# Side-chain changes in a minibinder against a DUF177 protein

The target was a DUF177 domain-containing protein from Bacteroidota: MSGAREYVINYGSLPFGEHEFEFHINDAFFQRFENSLVQKGDIDVLVVVDKKELMMLLDFTMEGHVIVECDRCLEDLELPIESYEELIVKFGEKEETESEEVIVVSTKEYELDVSQFIYEYISLQIPMRNVHDEEENGQTCDPEILKTLEKLQPQQEETPPTDSRWDGLKGINLN

The starting design was a 75-residue minibinder: SELARLARESERRREALIANPTLENYRAYMRAFREFLRVVFKQGSAEDRRGVRPEFREYFRFRREYRELKEAEQQ

Predicted structure:
């Protein structure tokens, strides 16, 4: 795939100490992930690798935004992304205890693709409910769009009478 | 506190950078702010983490300015 190595860090050639890597996240980044929670964004990422003898420490600093659908008006809502995350990478010969903050890589490996970590860290910043809210995000729903959506609700085609799960599914974003 | 000390150091470096935008001052600011961020996210409250959000944009802007200045001086 085009761009498959864009987010790969070759740590094998790094001397001990800190090394900075900068990445840019755009809409194409999200296309790498099936069923992504997000399809649009513009985010700068700094990864600092602190290479040590038996491990390396990665920190991720991210700033930018993603675009999601407002749960009320269905129009674009800009969500700011400002995040700091740490990852510990141990160099090992066999699988050791791993966690969300600690992984183990073989001593035979010399590079790490950080795209999945970046995607997951971005995804953690997305609230369960996304609405334009002047106090929370300084954005408001367009009153004309809200009026239009209210009119369309009474004109919606009837669905077969079913339990409430079916009606709720029509209103649920399947992202 | 350690968080308060790091916040003051970051602000001091920010002010020095704005007054005199040299490669050295960019590096000093970026180092100080990264240290502050690390402590905010490891030891700070949710309110502390929310309060630092506006500073992320400026931090990345200064990093872009640093990169441009460094490239210009290498030419």
């Amino acid at each position: 795939m085009s761009g498959a190595r864009e987010y790969v860090i070759n740590y094998g050639s790094l001397p001990f100490g800190e090394h900075e890597f900068e990445f840019h996240i755009n809409d194409a980044f999200f296309q790498r992930f099936e069923n992504s929670l997000v399809q649009k964004g513009d985010i700068d990422v700094l990864v600092v690798v602190d290479k040590k003898e038996l491990m390396m420490l990665l920190d991720f600093t991210m700033e930018g935004h993603v675009i999601v659908e407002c749960d009320r008006c269905l129009e674009d809502l800009e969500l700011p992304i400002e995040s700091y995350e740490e990852l510990i990478v141990k160099f090992g010969e066999k699988e050791e205890t791993e966690s969300e903050e600690v992984i183990v890589v073989s001593t035979k490996e010399y590079e790490l693709d950080v795209s999945q970590f970046i995607y997951e860290y971005i995804s953690l910043q997305i609230p369960m409910r996304n609405v334009h809210d002047e106090e929370e995000n300084g954005q408001t729903c367009d009153p004309e769009i809200l009026k239009t959506l209210e009119k369309l609700q009474p004109q919606q085609e009837e669905t077969p009478p079913t339990d409430s799960r079916w009606d709720g599914l029509k209103g649920i974003n399947l992202n | 506190s350690e968080l308060a000390r790091l916040a003051r150091e970051s602000e001091r470096r920010r002010e020095a950078l704005i007054a005199n935008p040299t490669l050295e001052n960019y590096r000093a600011y970026m180092r100080a702010f990264r240290e502050f961020l690390r402590v905010v996210f490891k030891q700070g409250s949710a309110e502390d983490r929310r309060g630092v959000r506006p500073e992320f944009r400026e931090y990345f802007r200064f990093r872009r300015e640093y990169r441009e200045l460094k490239e210009a001086e290498q030419q």

The site lay across the target's β-strands, where L46, V48, T61 and Y84 sat among the acidic residues E18, E20, E22, D44, D59, E63, E82 and E86. The binder faced it with helices 2 and 3, presenting mostly arginines and aromatic rings. All structures were computed rather than measured, so read every binding outcome as a prediction.

## Round 1: M30S and Y59F

M30S with Y59F seemed to enhance predicted affinity, and both were carried forward. On helix 2, M30 had made no lasting contact, and S30 only grazed target E20. On helix 3, F59 lay against target L46 and T61, as the tyrosine had. Elsewhere, binder R31 gained a salt bridge to target E18, while binder R64 lost its bridge to D44. Neither change could be credited alone.

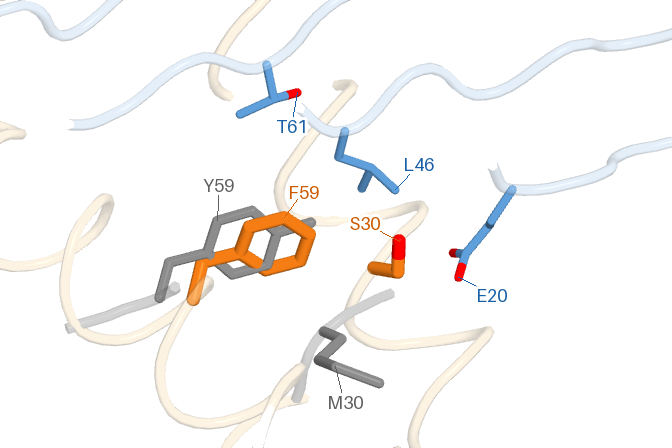
Y59F and M30S near target E20, L46 and T61, with old side chains gray, new ones orange and target residues blue. In every panel, a dashed line is a polar contact in that particular model; the discussion ignores those that don't recur across predictions.

## Round 2: F60R

With F60R, the target was predicted to be held far more weakly than by the running best, so F60 stayed. Its ring, on helix 3, had rested across target D44, L46, T61, M62 and E63. Arginine formed salt bridges with D44 and E63 but left the rest of that patch. Complementary charge apparently could not replace the ring's broad packing.

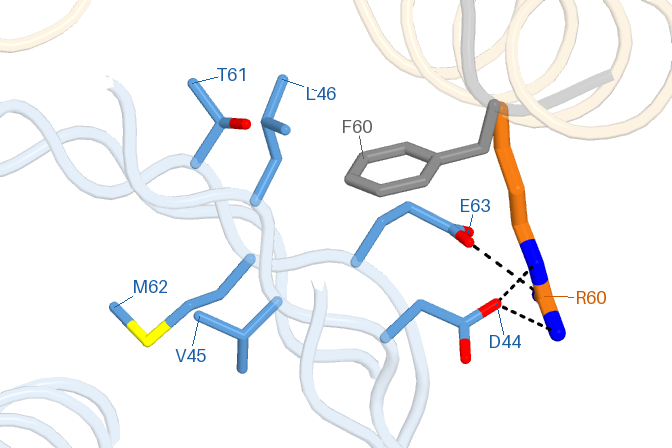
F60R with target D44, V45, L46, T61, M62 and E63.

## Round 3: F60L

Carrying F60L, the modelled complex appeared far less stable than the running best, and the change was dropped. The variant could not be placed reliably on the target, leaving no new contacts to interpret. Leucine is nonpolar but smaller than phenylalanine and not flat, which suggested that hydrophobicity alone was insufficient here.

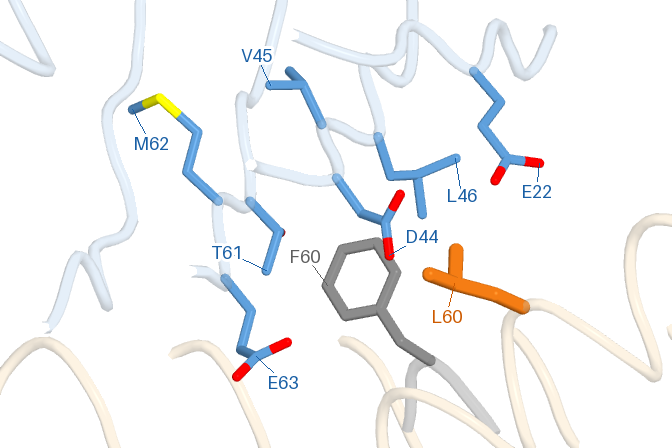
F60L with target E22, D44, V45, L46, T61, M62 and E63.

## Round 4: S30K and F41M

S30K with F41M was worth a look, because it impaired predicted binding. Neither helix 2 change was kept. K30 gained a salt bridge to target E20, although binder R31 lost its bridge to E18. F41 had covered target E82, S83 and Y84, whereas methionine reached only Y84. The reduced packing may have outweighed the new charge pair, but the changes were not tested separately.

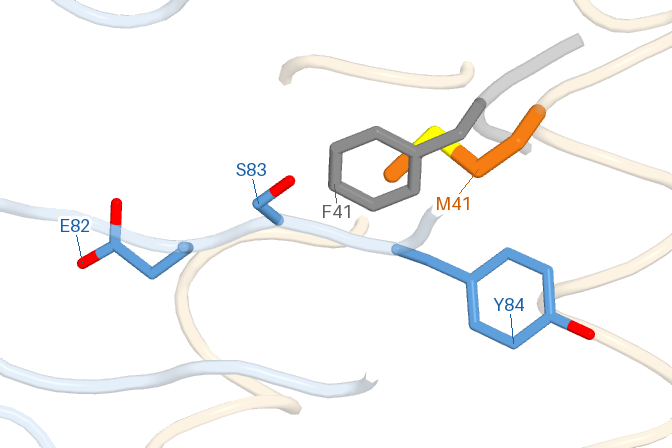
F41M with target E82, S83 and Y84.

## Round 5: F60Y

With F60Y, the binder was expected to bind less avidly, so phenylalanine remained. Tyrosine still touched target D44 and E63, and it made hydrogen bonds to the backbone of D44, L46 and T61. However, the nonpolar contact with L46, T61 and M62 disappeared. Burying a hydroxyl means stripping away its water, and the new bonds probably did not repay both that cost and the lost packing.

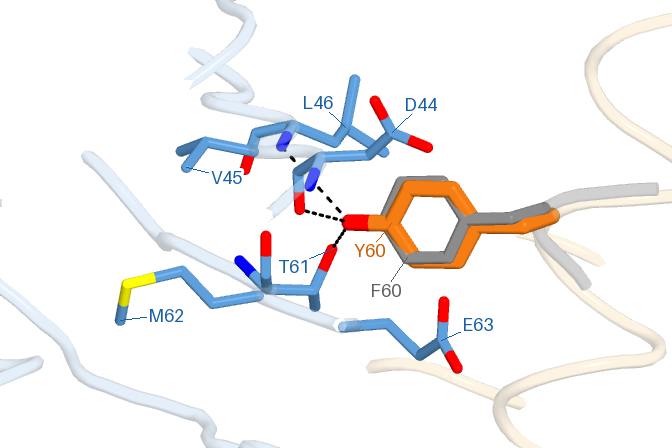
F60Y with target D44, V45, L46, T61, M62 and E63.

## Round 6: R63K

R63K seemed to raise computed affinity and joined the running best. On helix 3, R63 had formed salt bridges with target E20 and E22. Lysine kept the E22 bridge and the contact with L46 but released E20, which binder Y26 now leaned against and binder S30 hydrogen-bonded. Binder R64 also regained its bridge to target D44. The smaller side chain may have let its neighbours settle more favorably.

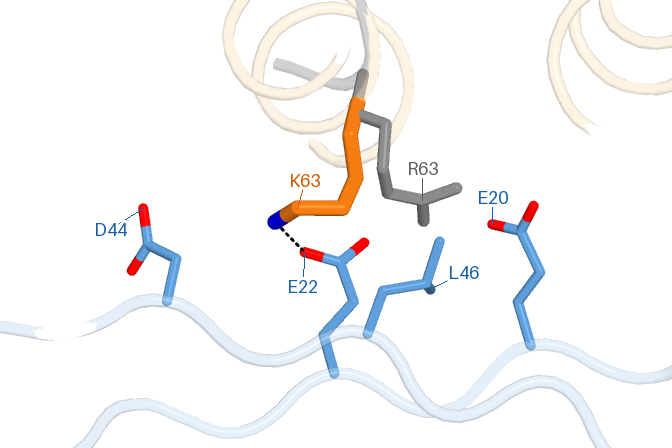
R63K with target E20, E22, D44 and L46.

## Round 7: R64F

Had R64F been adopted, the target would have been held far more weakly, according to the prediction. Phenylalanine still touched target D44 from helix 3, but the arginine's salt bridge was gone, and no other contacts changed. A nonpolar ring was probably a poor partner for that carboxylate. R64 was retained.

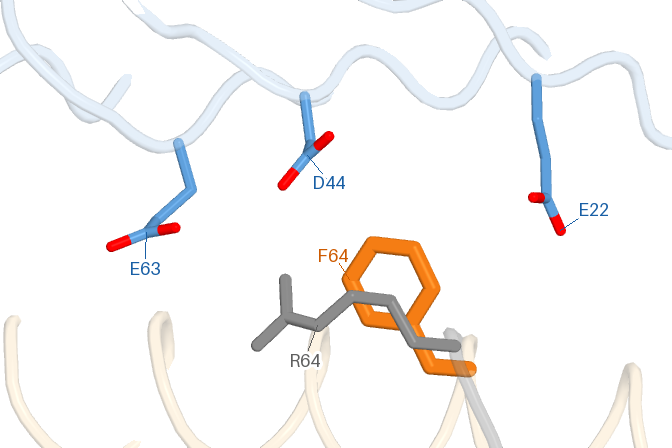
R64F with target E22, D44 and E63.

## Round 8: R53Y

Carrying R53Y, the computed complex appeared less stable than the running best, and the change was discarded. On helix 3, R53 had lain against target P80 and E82 and formed a salt bridge with the latter. Tyrosine kept only an uncharged contact with E82, while binder F41 lost touch with that residue. This acidic part of the site seemed to prefer a positive partner.

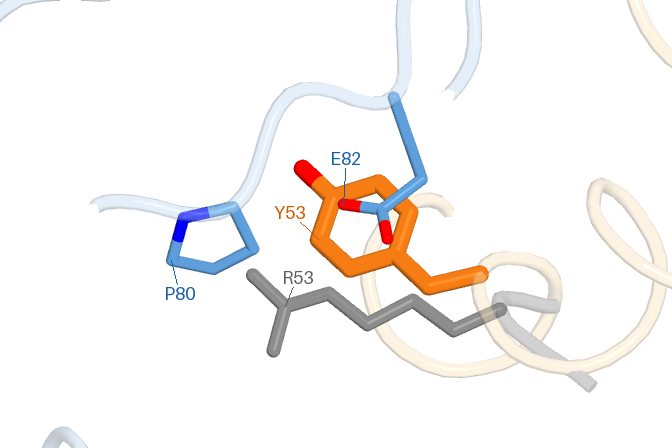
R53Y with target P80 and E82.

## Round 9: R34Y and R57H

R34Y with R57H deserved a look, because it severely impaired predicted binding. Both arginines stayed. From helix 2, R34 had bridged target E18 and D59 while resting on V48, and R57 on helix 3 had touched target E63. The variant had no trustworthy binding geometry. Losing the R34 salt bridges was a plausible cause, but a contribution from R57H could not be excluded.

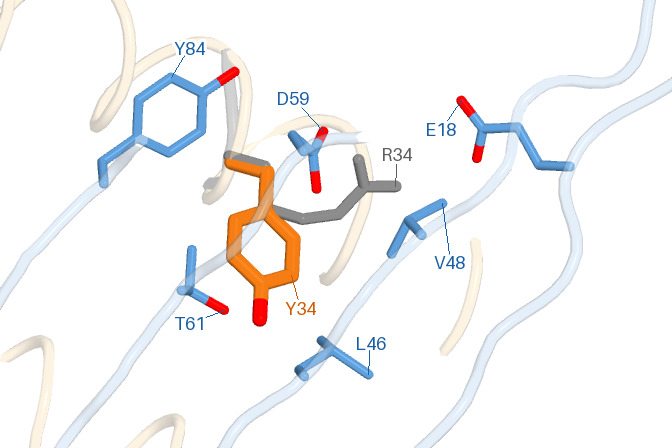
R34Y, laid onto the earlier design's pose, with target E18, L46, V48, D59, T61 and Y84.

## Round 10: R34V and L37I

With R34V and L37I, both on helix 2, the binder was predicted to bind far less avidly, and the pair was rejected. In a shifted pose, V34 met target E20 and L46, while binder R38 took over R34's former partners E18, V48 and D59. L37 had rested on target Y84, but I37 merely brushed L46. The shift hinted that E18 and D59 attracted an arginine even at the expense of other contacts, though either change could have caused the loss.

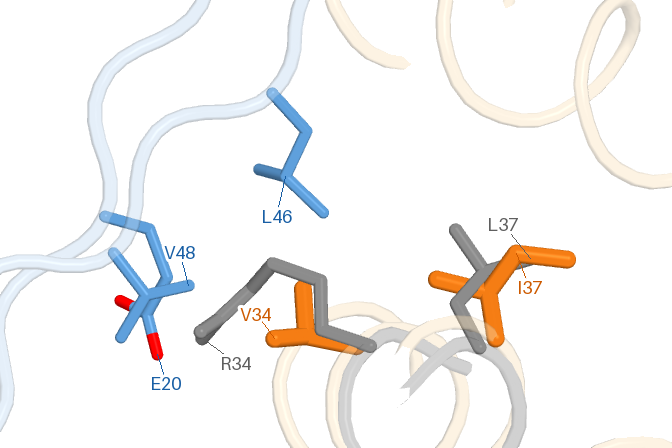
R34V and L37I, with the old binder laid onto the new pose, near target E20, L46 and V48.

## Round 11: F59I and R64H

F59I with R64H seemed to diminish predicted affinity sharply, and neither was kept. F59 had contacted target L46, and R64 had paired with D44. Neither replacement held a consistent contact, and the binder moved on the target. Both new side chains were shorter, and histidine is mostly neutral, so lost reach and lost charge may each have contributed.

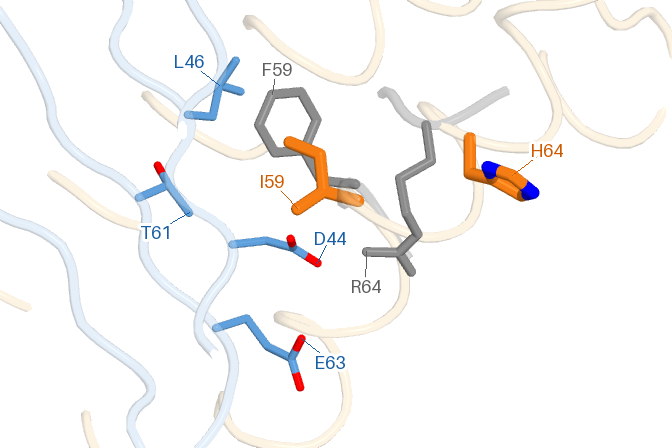
F59I and R64H with target D44, L46, T61 and E63.

## Round 12: R31K and F60K

Had R31K and F60K been adopted, the predicted hold on the target would have been far weaker. On helix 2, K31 only skimmed target E18, where arginine had made a salt bridge. K60 bridged target D44 and E63 but gave up the ring's contacts with V45, T61 and M62. The resemblance to F60R made position 60 the likelier culprit, without clearing R31K. The running best was unchanged.

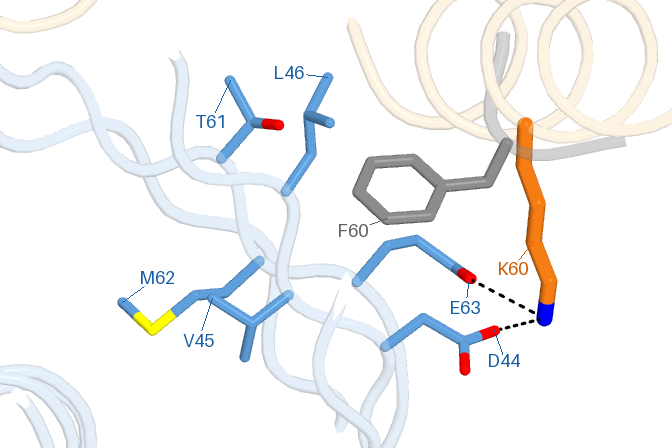
F60K with target D44, V45, L46, T61, M62 and E63.

## Round 13: R31N and R38V

Carrying R31N and R38V, the modelled complex appeared much less stable than the running best, so both were dropped. R31 had paired with target E18, and R38 had stretched along Y84 and E86. No dependable placement emerged to explain the result. Replacing long, positive side chains with short, neutral ones may have left helix 2 poorly matched to the acidic surface.

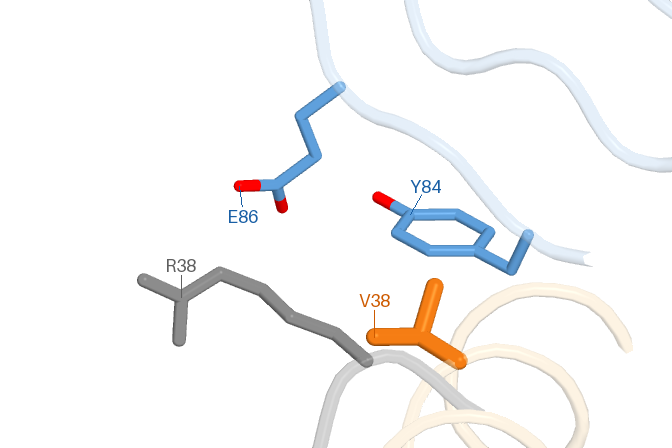
R38V with target Y84 and E86.

## Round 14: L37S and F59Y

L37S with F59Y was worth a look, because it hardly moved predicted binding. The pair was not carried forward. S37 still touched target Y84, and Y59 met L46 as phenylalanine had. Binder S30 lost its hydrogen bond to target E20, and binder F56 lost contact with T61. Both changes seemed tolerable, although opposing effects could have cancelled.

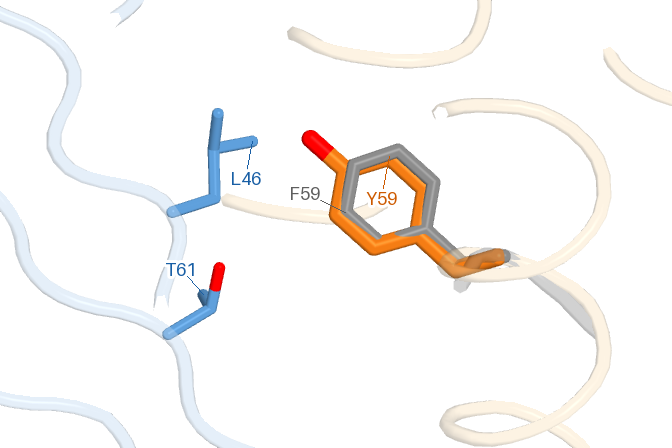
F59Y with target L46 and T61.

## Round 15: F56I and K63Y

With F56I and K63Y, the binder was expected to bind more avidly, and both helix 3 changes were kept. I56 retained target E82 and S83 but gave up T61, M62 and E63. Binder Y63 replaced lysine's salt bridge to target E22 with a hydrogen bond and spread across E20, E22 and L46. Binder F59 also regained target T61. Tyrosine's ring and hydroxyl plausibly suited this mixed patch, but its contribution was not isolated.

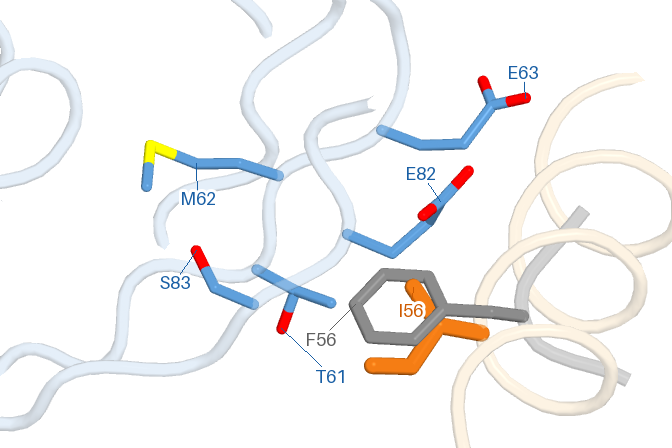
F56I with target T61, M62, E63, E82 and S83.

## The resulting design

The best design overall came from round 15: SELARLARESERRREALIANPTLENYRAYSRAFREFLRVVFKQGSAEDRRGVRPEIREFFRFYREYRELKEAEQQ

It differed from the start by M30S, F56I, Y59F and R63Y. It was predicted to bind far better than the starting design, and its interface was modelled with confidence.

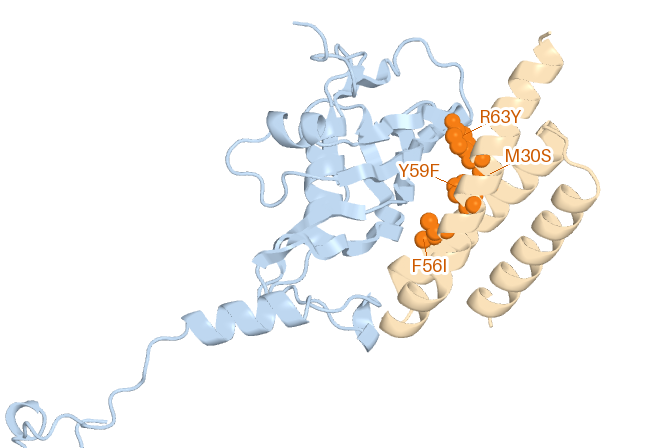
The whole final complex, with the target pale blue, the binder pale orange and side chains that differ from the start as orange spheres.

## What this target wants from a binder

The predictions favored aromatic packing surrounded by long, positive side chains. The clearest preference was for phenylalanine at binder position 60, over the target strands carrying D44 to L46 and T61 to E63. Tyrosine there was worse, and leucine or arginine far worse. Single changes also supported binder R64 opposite target D44 and binder R53 beside E82.

Evidence from paired changes was less direct. It favored keeping binder R31 and R34 near target E18 and D59, binder R38 and F41 against Y84, and an aromatic ring at position 59 against L46. Binder position 63 did not need a charge: lysine improved on arginine, and tyrosine did better again when paired with I56. Serine was accommodated at positions 30 and 37.

The predictions argued against swapping the arginines at 31, 34, 38, 53 and 64 for neutral residues, and against trading the F60 ring for extra salt bridges, even on so acidic a surface.